The target is a DUF6894 domain-containing protein from Microvirga, or possibly one domain of it.

Target sequence: MAHCYFDVLNGKQVMRDDEGSEFDSLDTAVQGVARSAAEIGTDRLAKSDTSHVVIVVRDEQDQRACTVTASMKIDWHDQSPQTYHLWSA

Starting antibody Fv, with heavy (H:) and light (L:) chains each numbered sequentially: VH: QVQLQQSGAELVRPGTSVKMSCKAAGYTFKNLRLGWIKQRPGHGLEWIGDINPNSGNTNYNEKFKVKATLTADTSSVTAYMQLSSLTSEDSAIYYCTRSEDVGFDYWGQGTLVTVSA VL: DIVMTQSPSSLAMSVGQKVTLSCKSSQSLLLSHFNVNLLAWYQQKPGQSPKMLVYFASRRDSGVPDRFIGSGSGTDFTLTISSVQAEDLADYFCQQSLEPPYTFGAGTKLELK

Co-folded model of the target and the binder:
Amino acid sequence: MAHCYFDVLNGKQVMRDDEGSEFDSLDTAVQGVARSAAEIGTDRLAKSDTSHVVIVVRDEQDQRACTVTASMKIDWHDQSPQTYHLWSA
Amino acid sequence: QVQLQQSGAELVRPGTSVKMSCKAAGYTFKNLRLGWIKQRPGHGLEWIGDINPNSGNTNYNEKFKVKATLTADTSSVTAYMQLSSLTSEDSAIYYCTRSEDVGFDYWGQGTLVTVSA
Amino acid sequence: DIVMTQSPSSLAMSVGQKVTLSCKSSQSLLLSHFNVNLLAWYQQKPGQSPKMLVYFASRRDSGVPDRFIGSGSGTDFTLTISSVQAEDLADYFCQQSLEPPYTFGAGTKLELK
Repeated sequence: MAHCYFDVLNGKQVMRDDEGSEFDSLDTAVQGVARSAAEIGTDRLAKSDTSHVVIVVRDEQDQRACTVTASMKIDWHDQSPQTYHLWSA
Repeated sequence: QVQLQQSGAELVRPGTSVKMSCKAAGYTFKNLRLGWIKQRPGHGLEWIGDINPNSGNTNYNEKFKVKATLTADTSSVTAYMQLSSLTSEDSAIYYCTRSEDVGFDYWGQGTLVTVSA
Repeated sequence: DIVMTQSPSSLAMSVGQKVTLSCKSSQSLLLSHFNVNLLAWYQQKPGQSPKMLVYFASRRDSGVPDRFIGSGSGTDFTLTISSVQAEDLADYFCQQSLEPPYTFGAGTKLELK
């Protein structure tokens, strides 16, 4: 059993987790955090061309166990003829 | 994109109260925290406080805790600030802002309050 | 309260000059957990509302020209304008958002020489 805290930086927002949550293991906590970061990032990307989410996982000793970063962007391309390489291998 | 439209200038007498408004548009009101900033001519900027319009939860600079009262109306997407017991020191421009954790990234046009005997 | 001290109080400039504005805080603004500083810079042109230029000490807000460069950490911060333009004539304020009451520096006025 591991008690972990998840602090979130999401764009211009910074949130400290003061309660924490119980998990079977640190590895299980990190897997859940990775999913959460992606979900938050996807929701932001639906409203803009970019998202940047950082979640820091702290253990019971207030030490940083890992940092999860999810960065997403939409790159719009013009409709110009595509650039491709003409060569023989 | 955020638009904060503030109510017009006020000319008031000492000892009275004034209430100004700030209407928010361009994003979900429930994720909004509105702050209020005082600027006197030739002086710096002073944070008065902020309000979460969904919960009504307020935070005040202790300096303004008695002077200012912050309220909000979620249905009209409008925040209000009332200043009481006005003195000449309350003559200033008052801005409403979007309050983010990093600072104040959108500002209304300001409401000029002039307290004159 | 965290005291924010800006210098100089005013500065005369010519177009094209490099300008460095100083901001010092009475306490560290570093949020070590994320390795970011909760320091913002604002520009206020005459007759206008303040506009955010920089947050996290060094990150330019959307639409802010590349010539505005925020730097520093802890208690010592600078805003550099690499090549001043005429439209940069304004007052500049720093502000901490680490803890309430959120406080501003007294400002630096940039004037045309």

All structures and binding outcomes here are computed, and none has been measured.

Do H:D101L and L:D61R together weaken or strengthen the binder's grip? They are predicted to weaken it. In the starting design, H:Asp101 in CDR-H3 hydrogen-bonds to the backbone of target Lys12 and Val14, while L:Asp61 in CDR-L2 forms a salt bridge with Lys12. The mutant cannot be placed reliably. Leucine has no side-chain hydrogen bonds to offer and arginine would repel the lysine, so either swap could be responsible.

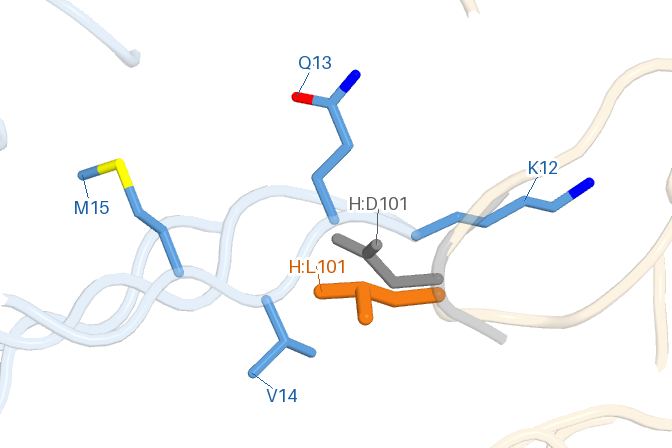
H:D101L overlaid on the earlier pose near target Lys12, Gln13, Val14 and Met15, with the old side chain gray, the new one orange and target residues blue. Here and below, any dashes link polar atoms that lie close in one sampled model; the text counts only contacts that most of the models share.

Is the binder improved by H:D105E? It appears not; predicted binding worsens. H:Asp105 in CDR-H3 lies against target Lys12 and makes another salt bridge to it. Glutamate keeps the charge but is one carbon longer, and the mutant's position is uncertain. The charge probably has to sit at a particular distance.

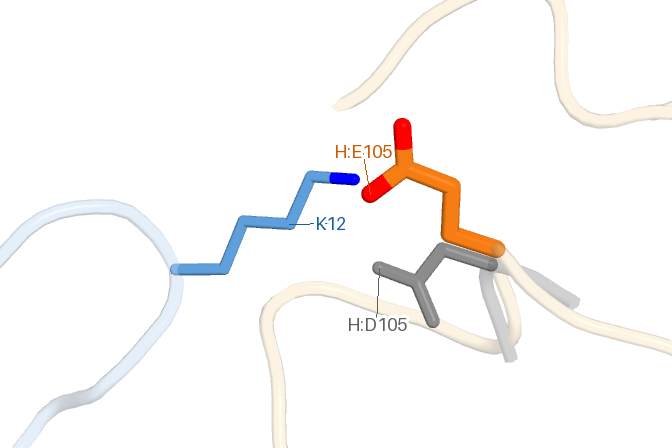
H:D105E overlaid on the earlier pose beside target Lys12.

How do L:L31D and L:R59F alter the interaction? The modelled interaction is enhanced. L:Leu31 in CDR-L1 only grazes target Val14, and the aspartate has no lasting contact. In CDR-L2, L:Arg59 has no steady partner, whereas phenylalanine rests against target His52. That ring contact may explain the gain, though neither swap is tested alone. H:Glu100 and H:Asp101 lose some contact with target Lys12 to Val14, yet this mutant becomes the best design so far.

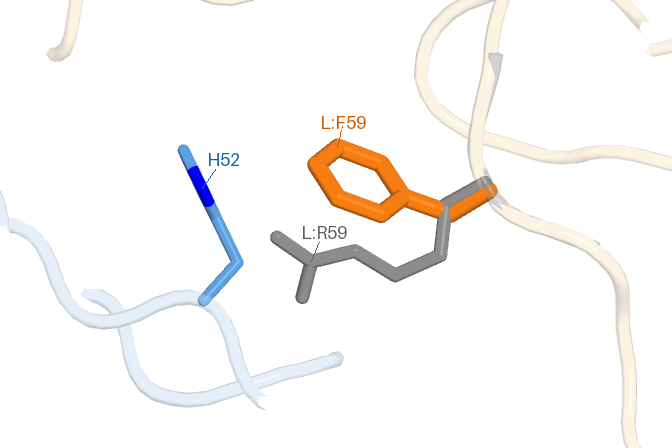
L:R59F beside target His52, with the old binder overlaid on the new pose.

Does L:F56W leave affinity intact? No, predicted affinity drops. L:Phe56 in CDR-L2 leans on target Leu9, and with tryptophan there the model finds no dependable arrangement. The larger ring may be hard to accommodate among its present neighbours. Phenylalanine stays.

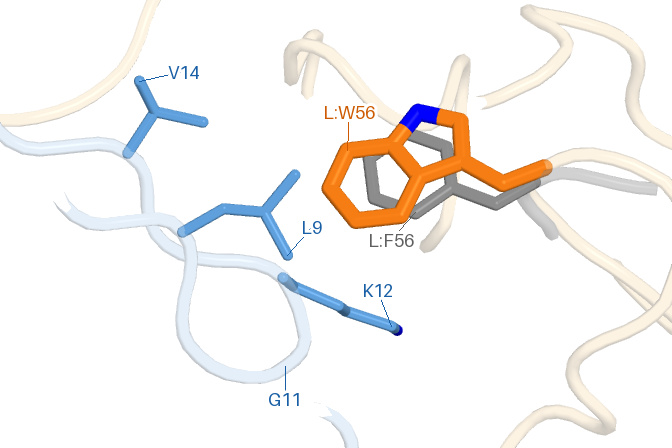
L:F56W with target Leu9, Gly11, Lys12 and Val14.

Do H:E100F and H:V102A loosen or tighten the grip? They tighten it in the model. H:Glu100 only brushes target Lys12, but phenylalanine lies against both Lys12 and Gln13. H:Ala102 keeps valine's contact with Lys12 and adds a hydrogen bond between their backbones. Between the two, H:Asp101 regains its contact with Gln13 and its bonds to the backbone of Lys12 and Val14. A broad ring and a smaller side chain may together let CDR-H3 sit closer, and both are carried forward.

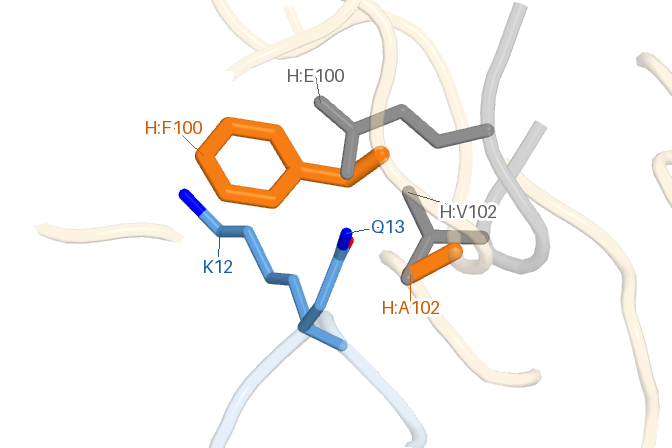
H:E100F and H:V102A with target Lys12 and Gln13.

Is the best design so far improved by H:A102L with L:F59L? It appears not; computed binding is much worse. H:Ala102 sits against target Lys12, backbone bonded to backbone, and L:Phe59 covers target His52. No convincing complex emerges with the leucines. One may crowd the close approach to Lys12 and the other may replace a flat ring poorly, but their effects cannot be separated.

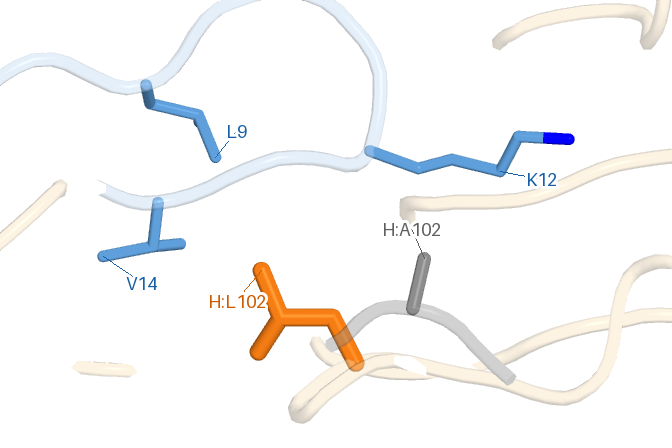
H:A102L with target Leu9, Lys12 and Val14.

What does H:D105S do to the interaction? It greatly diminishes it, by prediction. Serine is short and neutral, so it cannot reproduce the salt bridge from H:Asp105 to target Lys12, and the binding mode becomes unclear. Polarity alone seems insufficient here.

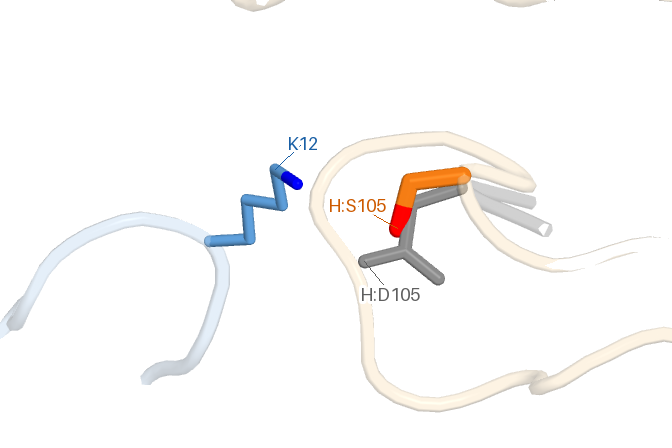
H:D105S overlaid on the earlier pose beside target Lys12.

Does L:F56W leave affinity unchanged now that H:Phe100 and H:Ala102 are present? No, predicted affinity increases. L:Phe56 touches target Leu9 and Lys12. Tryptophan keeps those contacts, reaches Val14 and hydrogen-bonds to the backbone of Gly11, presumably through its ring NH. The earlier attempt differs only in those CDR-H3 residues, which suggests that the altered loop lets the larger ring settle. L:Trp56 joins the best design so far.

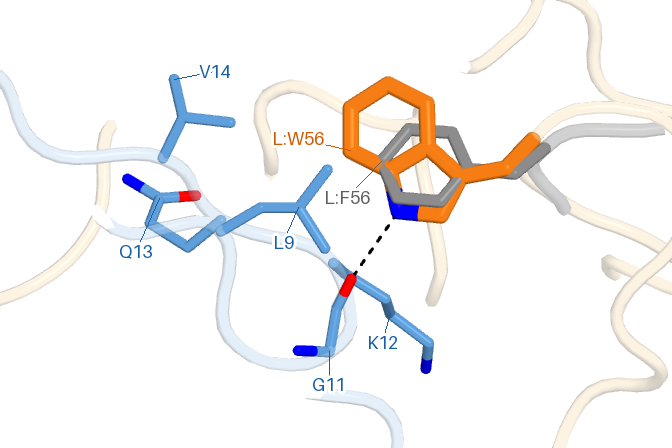
L:F56W with target Leu9, Gly11, Lys12, Gln13 and Val14.

Do H:L32I and H:D101F strengthen or weaken the hold on the target? They are expected to weaken it. H:Leu32 in CDR-H1 just skims target Gln13, and isoleucine makes no steady contact. H:Asp101 is hydrogen-bonded along target Lys12, Gln13 and Val14, whereas phenylalanine lies against Leu9 and Val14 without those bonds. L:Trp56 also loses touch with Val14. Trading the hydrogen bonds for nonpolar contact is the likelier cause, although the swaps come as a pair.

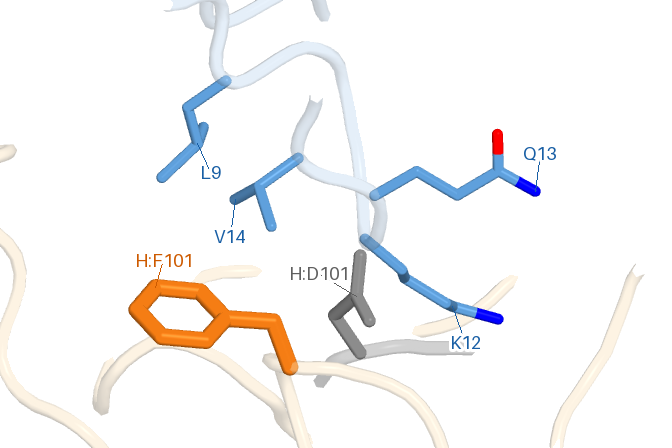
H:D101F with target Leu9, Lys12, Gln13 and Val14.

Does the binder benefit from L:Y55E with L:D61M? It appears not; modelled binding falls sharply. The framework residue L:Tyr55 lies against target Lys12, and L:Asp61 pairs with that lysine's charge. The mutant has no trustworthy pose. It gives up both the ring and the existing salt bridge, and a new acid at L:55 apparently cannot make up for them.

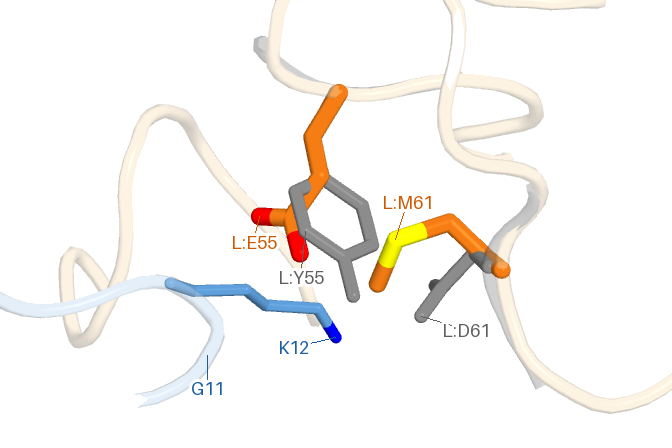
L:Y55E and L:D61M overlaid on the earlier pose near target Gly11 and Lys12.

How does L:F34Y change the interaction? The computed interaction is much diminished. L:Phe34 in CDR-L1 nestles among target Asp7, Val8, Leu9, Val14, Val54 and Val56, a mostly hydrophobic patch of strands. Tyrosine keeps most of these but loses Val8. Its neighbour L:His33 no longer rests on Asp7 and Val56, and H:Asp101 loses its close fit against Val14. The added hydroxyl probably lacks room or a partner and disturbs the surrounding fit.

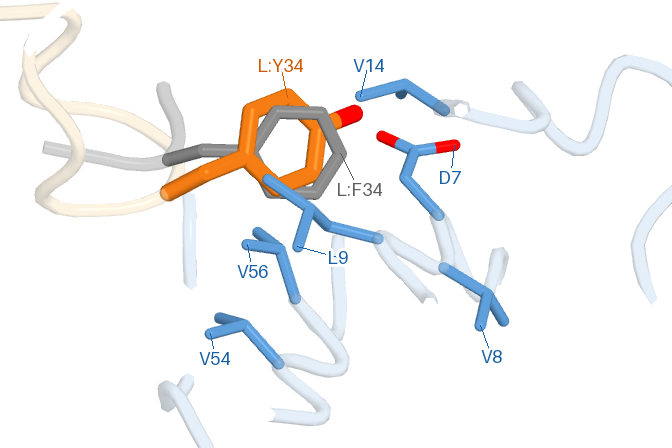
L:F34Y with target Asp7, Val8, Leu9, Val14, Val54 and Val56.

Is affinity preserved with L:Y55T and L:F59N? No, predicted affinity drops steeply. L:Tyr55 supports target Lys12 and L:Phe59 meets target His52. With both rings replaced by small polar groups, the model cannot settle on a complex. Lost contact surface is a plausible reason, but each swap's share is unknown.

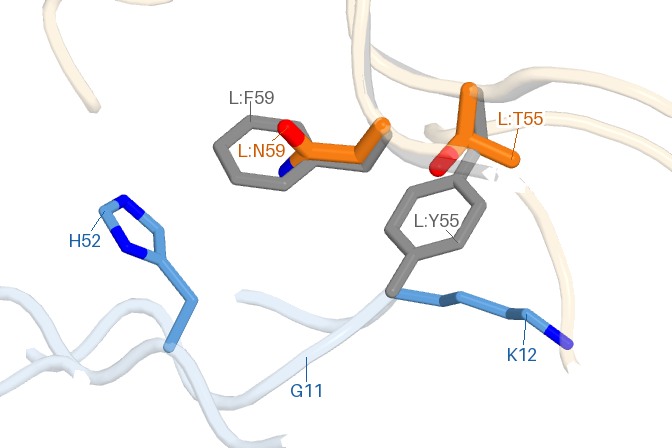
L:Y55T and L:F59N overlaid on the earlier pose near target Gly11, Lys12 and His52.

Does L:F34N strengthen or weaken the grip? It weakens it greatly in the model, and the mutant's placement is unreliable. Asparagine is too small and polar to cover target Leu9, Val14, Val54 and Val56 as L:Phe34 does. Taken with the tyrosine result, this suggests that the patch wants a wholly nonpolar group of about phenylalanine's size.

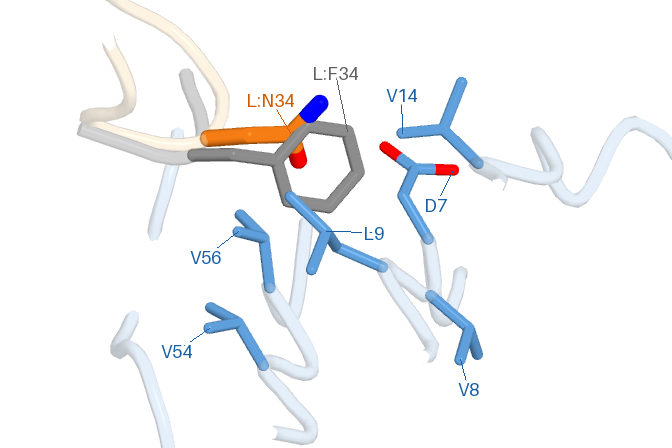
L:F34N overlaid on the earlier pose among target Asp7, Val8, Leu9, Val14, Val54 and Val56.

Is the binder improved by L:L38Y? It appears so; predicted binding is better. L:Leu38 in CDR-L1 makes no steady contact with the target, and tyrosine only just reaches target Val14. So light a touch does not explain the gain, although the ring might brace nearby loops. This mutant becomes the best design so far.

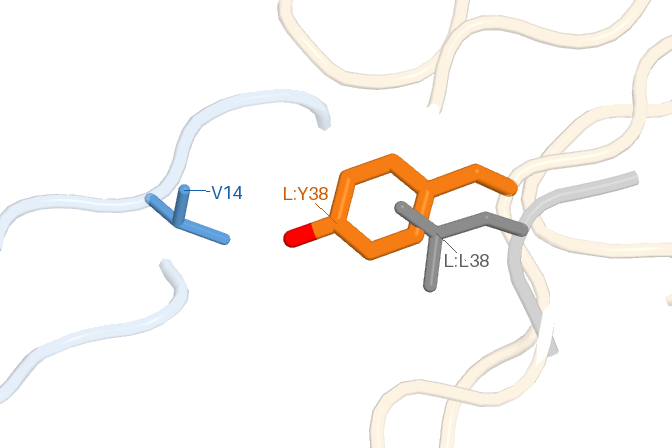
L:L38Y beside target Val14.

How does the reverse swap L:W56F affect the interaction? It leaves the modelled interaction about the same. Phenylalanine keeps target Leu9 and Lys12 but gives up tryptophan's contact with Val14 and its hydrogen bond to Gly11. The contacts do not explain why this costs so little. With L:Tyr38 now present, tryptophan's advantage again seems to depend on its surroundings. L:Trp56 is kept.

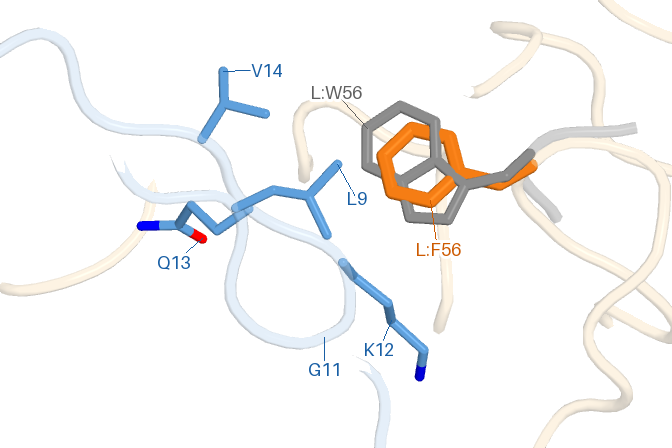
L:W56F with target Leu9, Gly11, Lys12, Gln13 and Val14.

Does L:Y55F leave affinity intact? Yes, predicted affinity is essentially unchanged. Phenylalanine lies against target Lys12 just as tyrosine does, so the ring appears to provide the contact and the hydroxyl seems dispensable. The best design so far retains L:Tyr55.

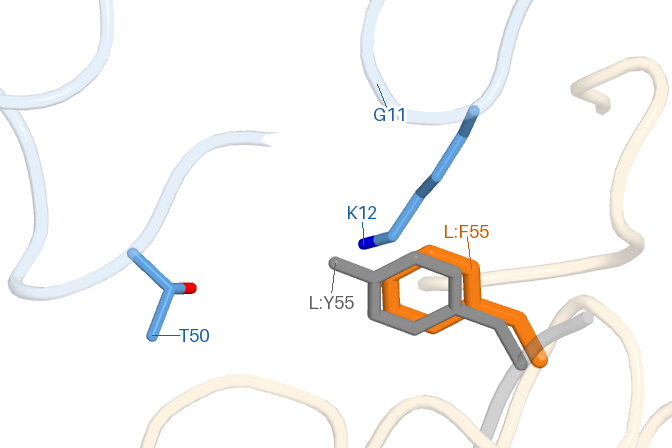
L:Y55F with target Gly11, Lys12 and Thr50.

Does L:W56H tighten or loosen the grip? It is predicted to loosen it. Of tryptophan's partners, histidine keeps only target Leu9, losing Lys12, Val14 and the bond to Gly11. A new contact between L:Tyr55 and Gly11 does not compensate. Since phenylalanine is tolerated without that hydrogen bond, the likelier problem is that histidine's smaller, more polar ring fails to span Leu9 and Lys12.

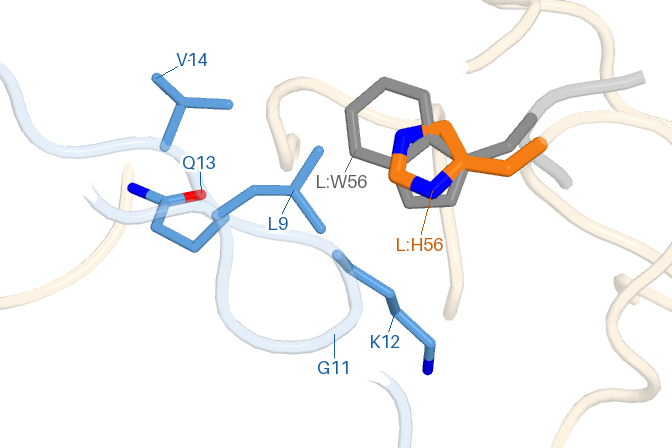
L:W56H with target Leu9, Gly11, Lys12, Gln13 and Val14.

Is the binder helped by H:D105Q? It appears not; computed binding is far worse. Glutamine cannot form the salt bridge that H:Asp105 makes with target Lys12, and no clear pose results. Both neutral replacements are very costly and the longer acid also loses ground, which points to a need for negative charge at aspartate's reach.

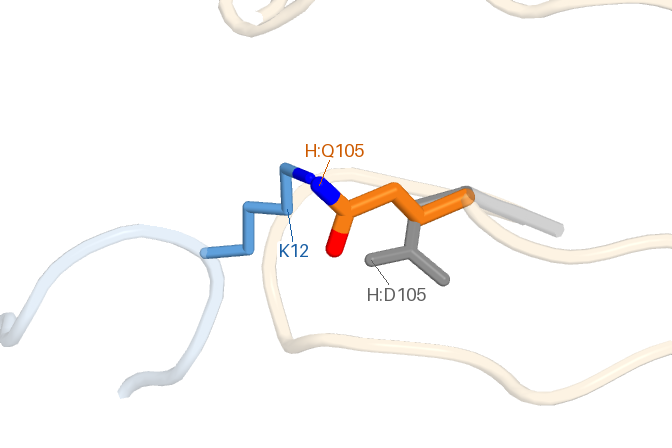
H:D105Q overlaid on the earlier pose beside target Lys12.

The best design overall carries H:E100F, H:V102A, L:L31D, L:L38Y, L:F56W and L:R59F. It is predicted to bind far better than the starting design, with moderate confidence in the modelled interface.

Final sequence: VH: QVQLQQSGAELVRPGTSVKMSCKAAGYTFKNLRLGWIKQRPGHGLEWIGDINPNSGNTNYNEKFKVKATLTADTSSVTAYMQLSSLTSEDSAIYYCTRSFDAGFDYWGQGTLVTVSA VL: DIVMTQSPSSLAMSVGQKVTLSCKSSQSLLDSHFNVNYLAWYQQKPGQSPKMLVYWASFRDSGVPDRFIGSGSGTDFTLTISSVQAEDLADYFCQQSLEPPYTFGAGTKLELK

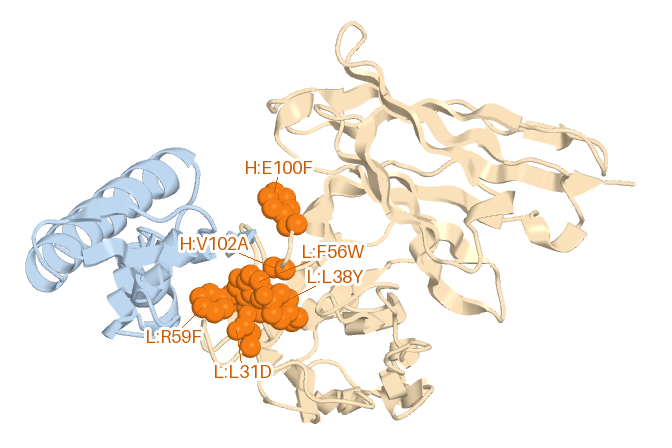
The whole final complex, with the target pale blue, the binder pale orange and side chains that differ from the start as orange spheres.

The predictions favor a binder that surrounds target Lys12 with acids and rings. Aspartate at H:105 has the clearest support, and L:Asp61 adds another salt bridge, though it is only ever changed alongside another residue. L:55 can be tyrosine or phenylalanine. Along target Lys12 to Val14, the favored CDR-H3 combines phenylalanine at H:100, a hydrogen-bonding aspartate at H:101 and a small alanine at H:102, on evidence from paired swaps.

On the hydrophobic strands around target Leu9, Val14, Val54 and Val56, the predictions favor phenylalanine at L:34. Beside it, L:His33 hydrogen-bonds to target Asp7 and L:Val36 touches Leu9, though neither is varied. L:56 suits a large, mostly nonpolar ring, with the choice of tryptophan or phenylalanine depending on the rest of the binder. Phenylalanine at L:59 against target His52 looks useful but is never tested alone, and tyrosine at L:38 helps for reasons the contacts leave open.

The predictions argue against lengthening or neutralizing H:Asp105, adding a polar group at L:34 and putting histidine at L:56. Less directly, they also discourage hydrophobic replacements for H:Asp101, leucine at H:102, and loss of the acid at L:61 or the rings at L:55 and L:59.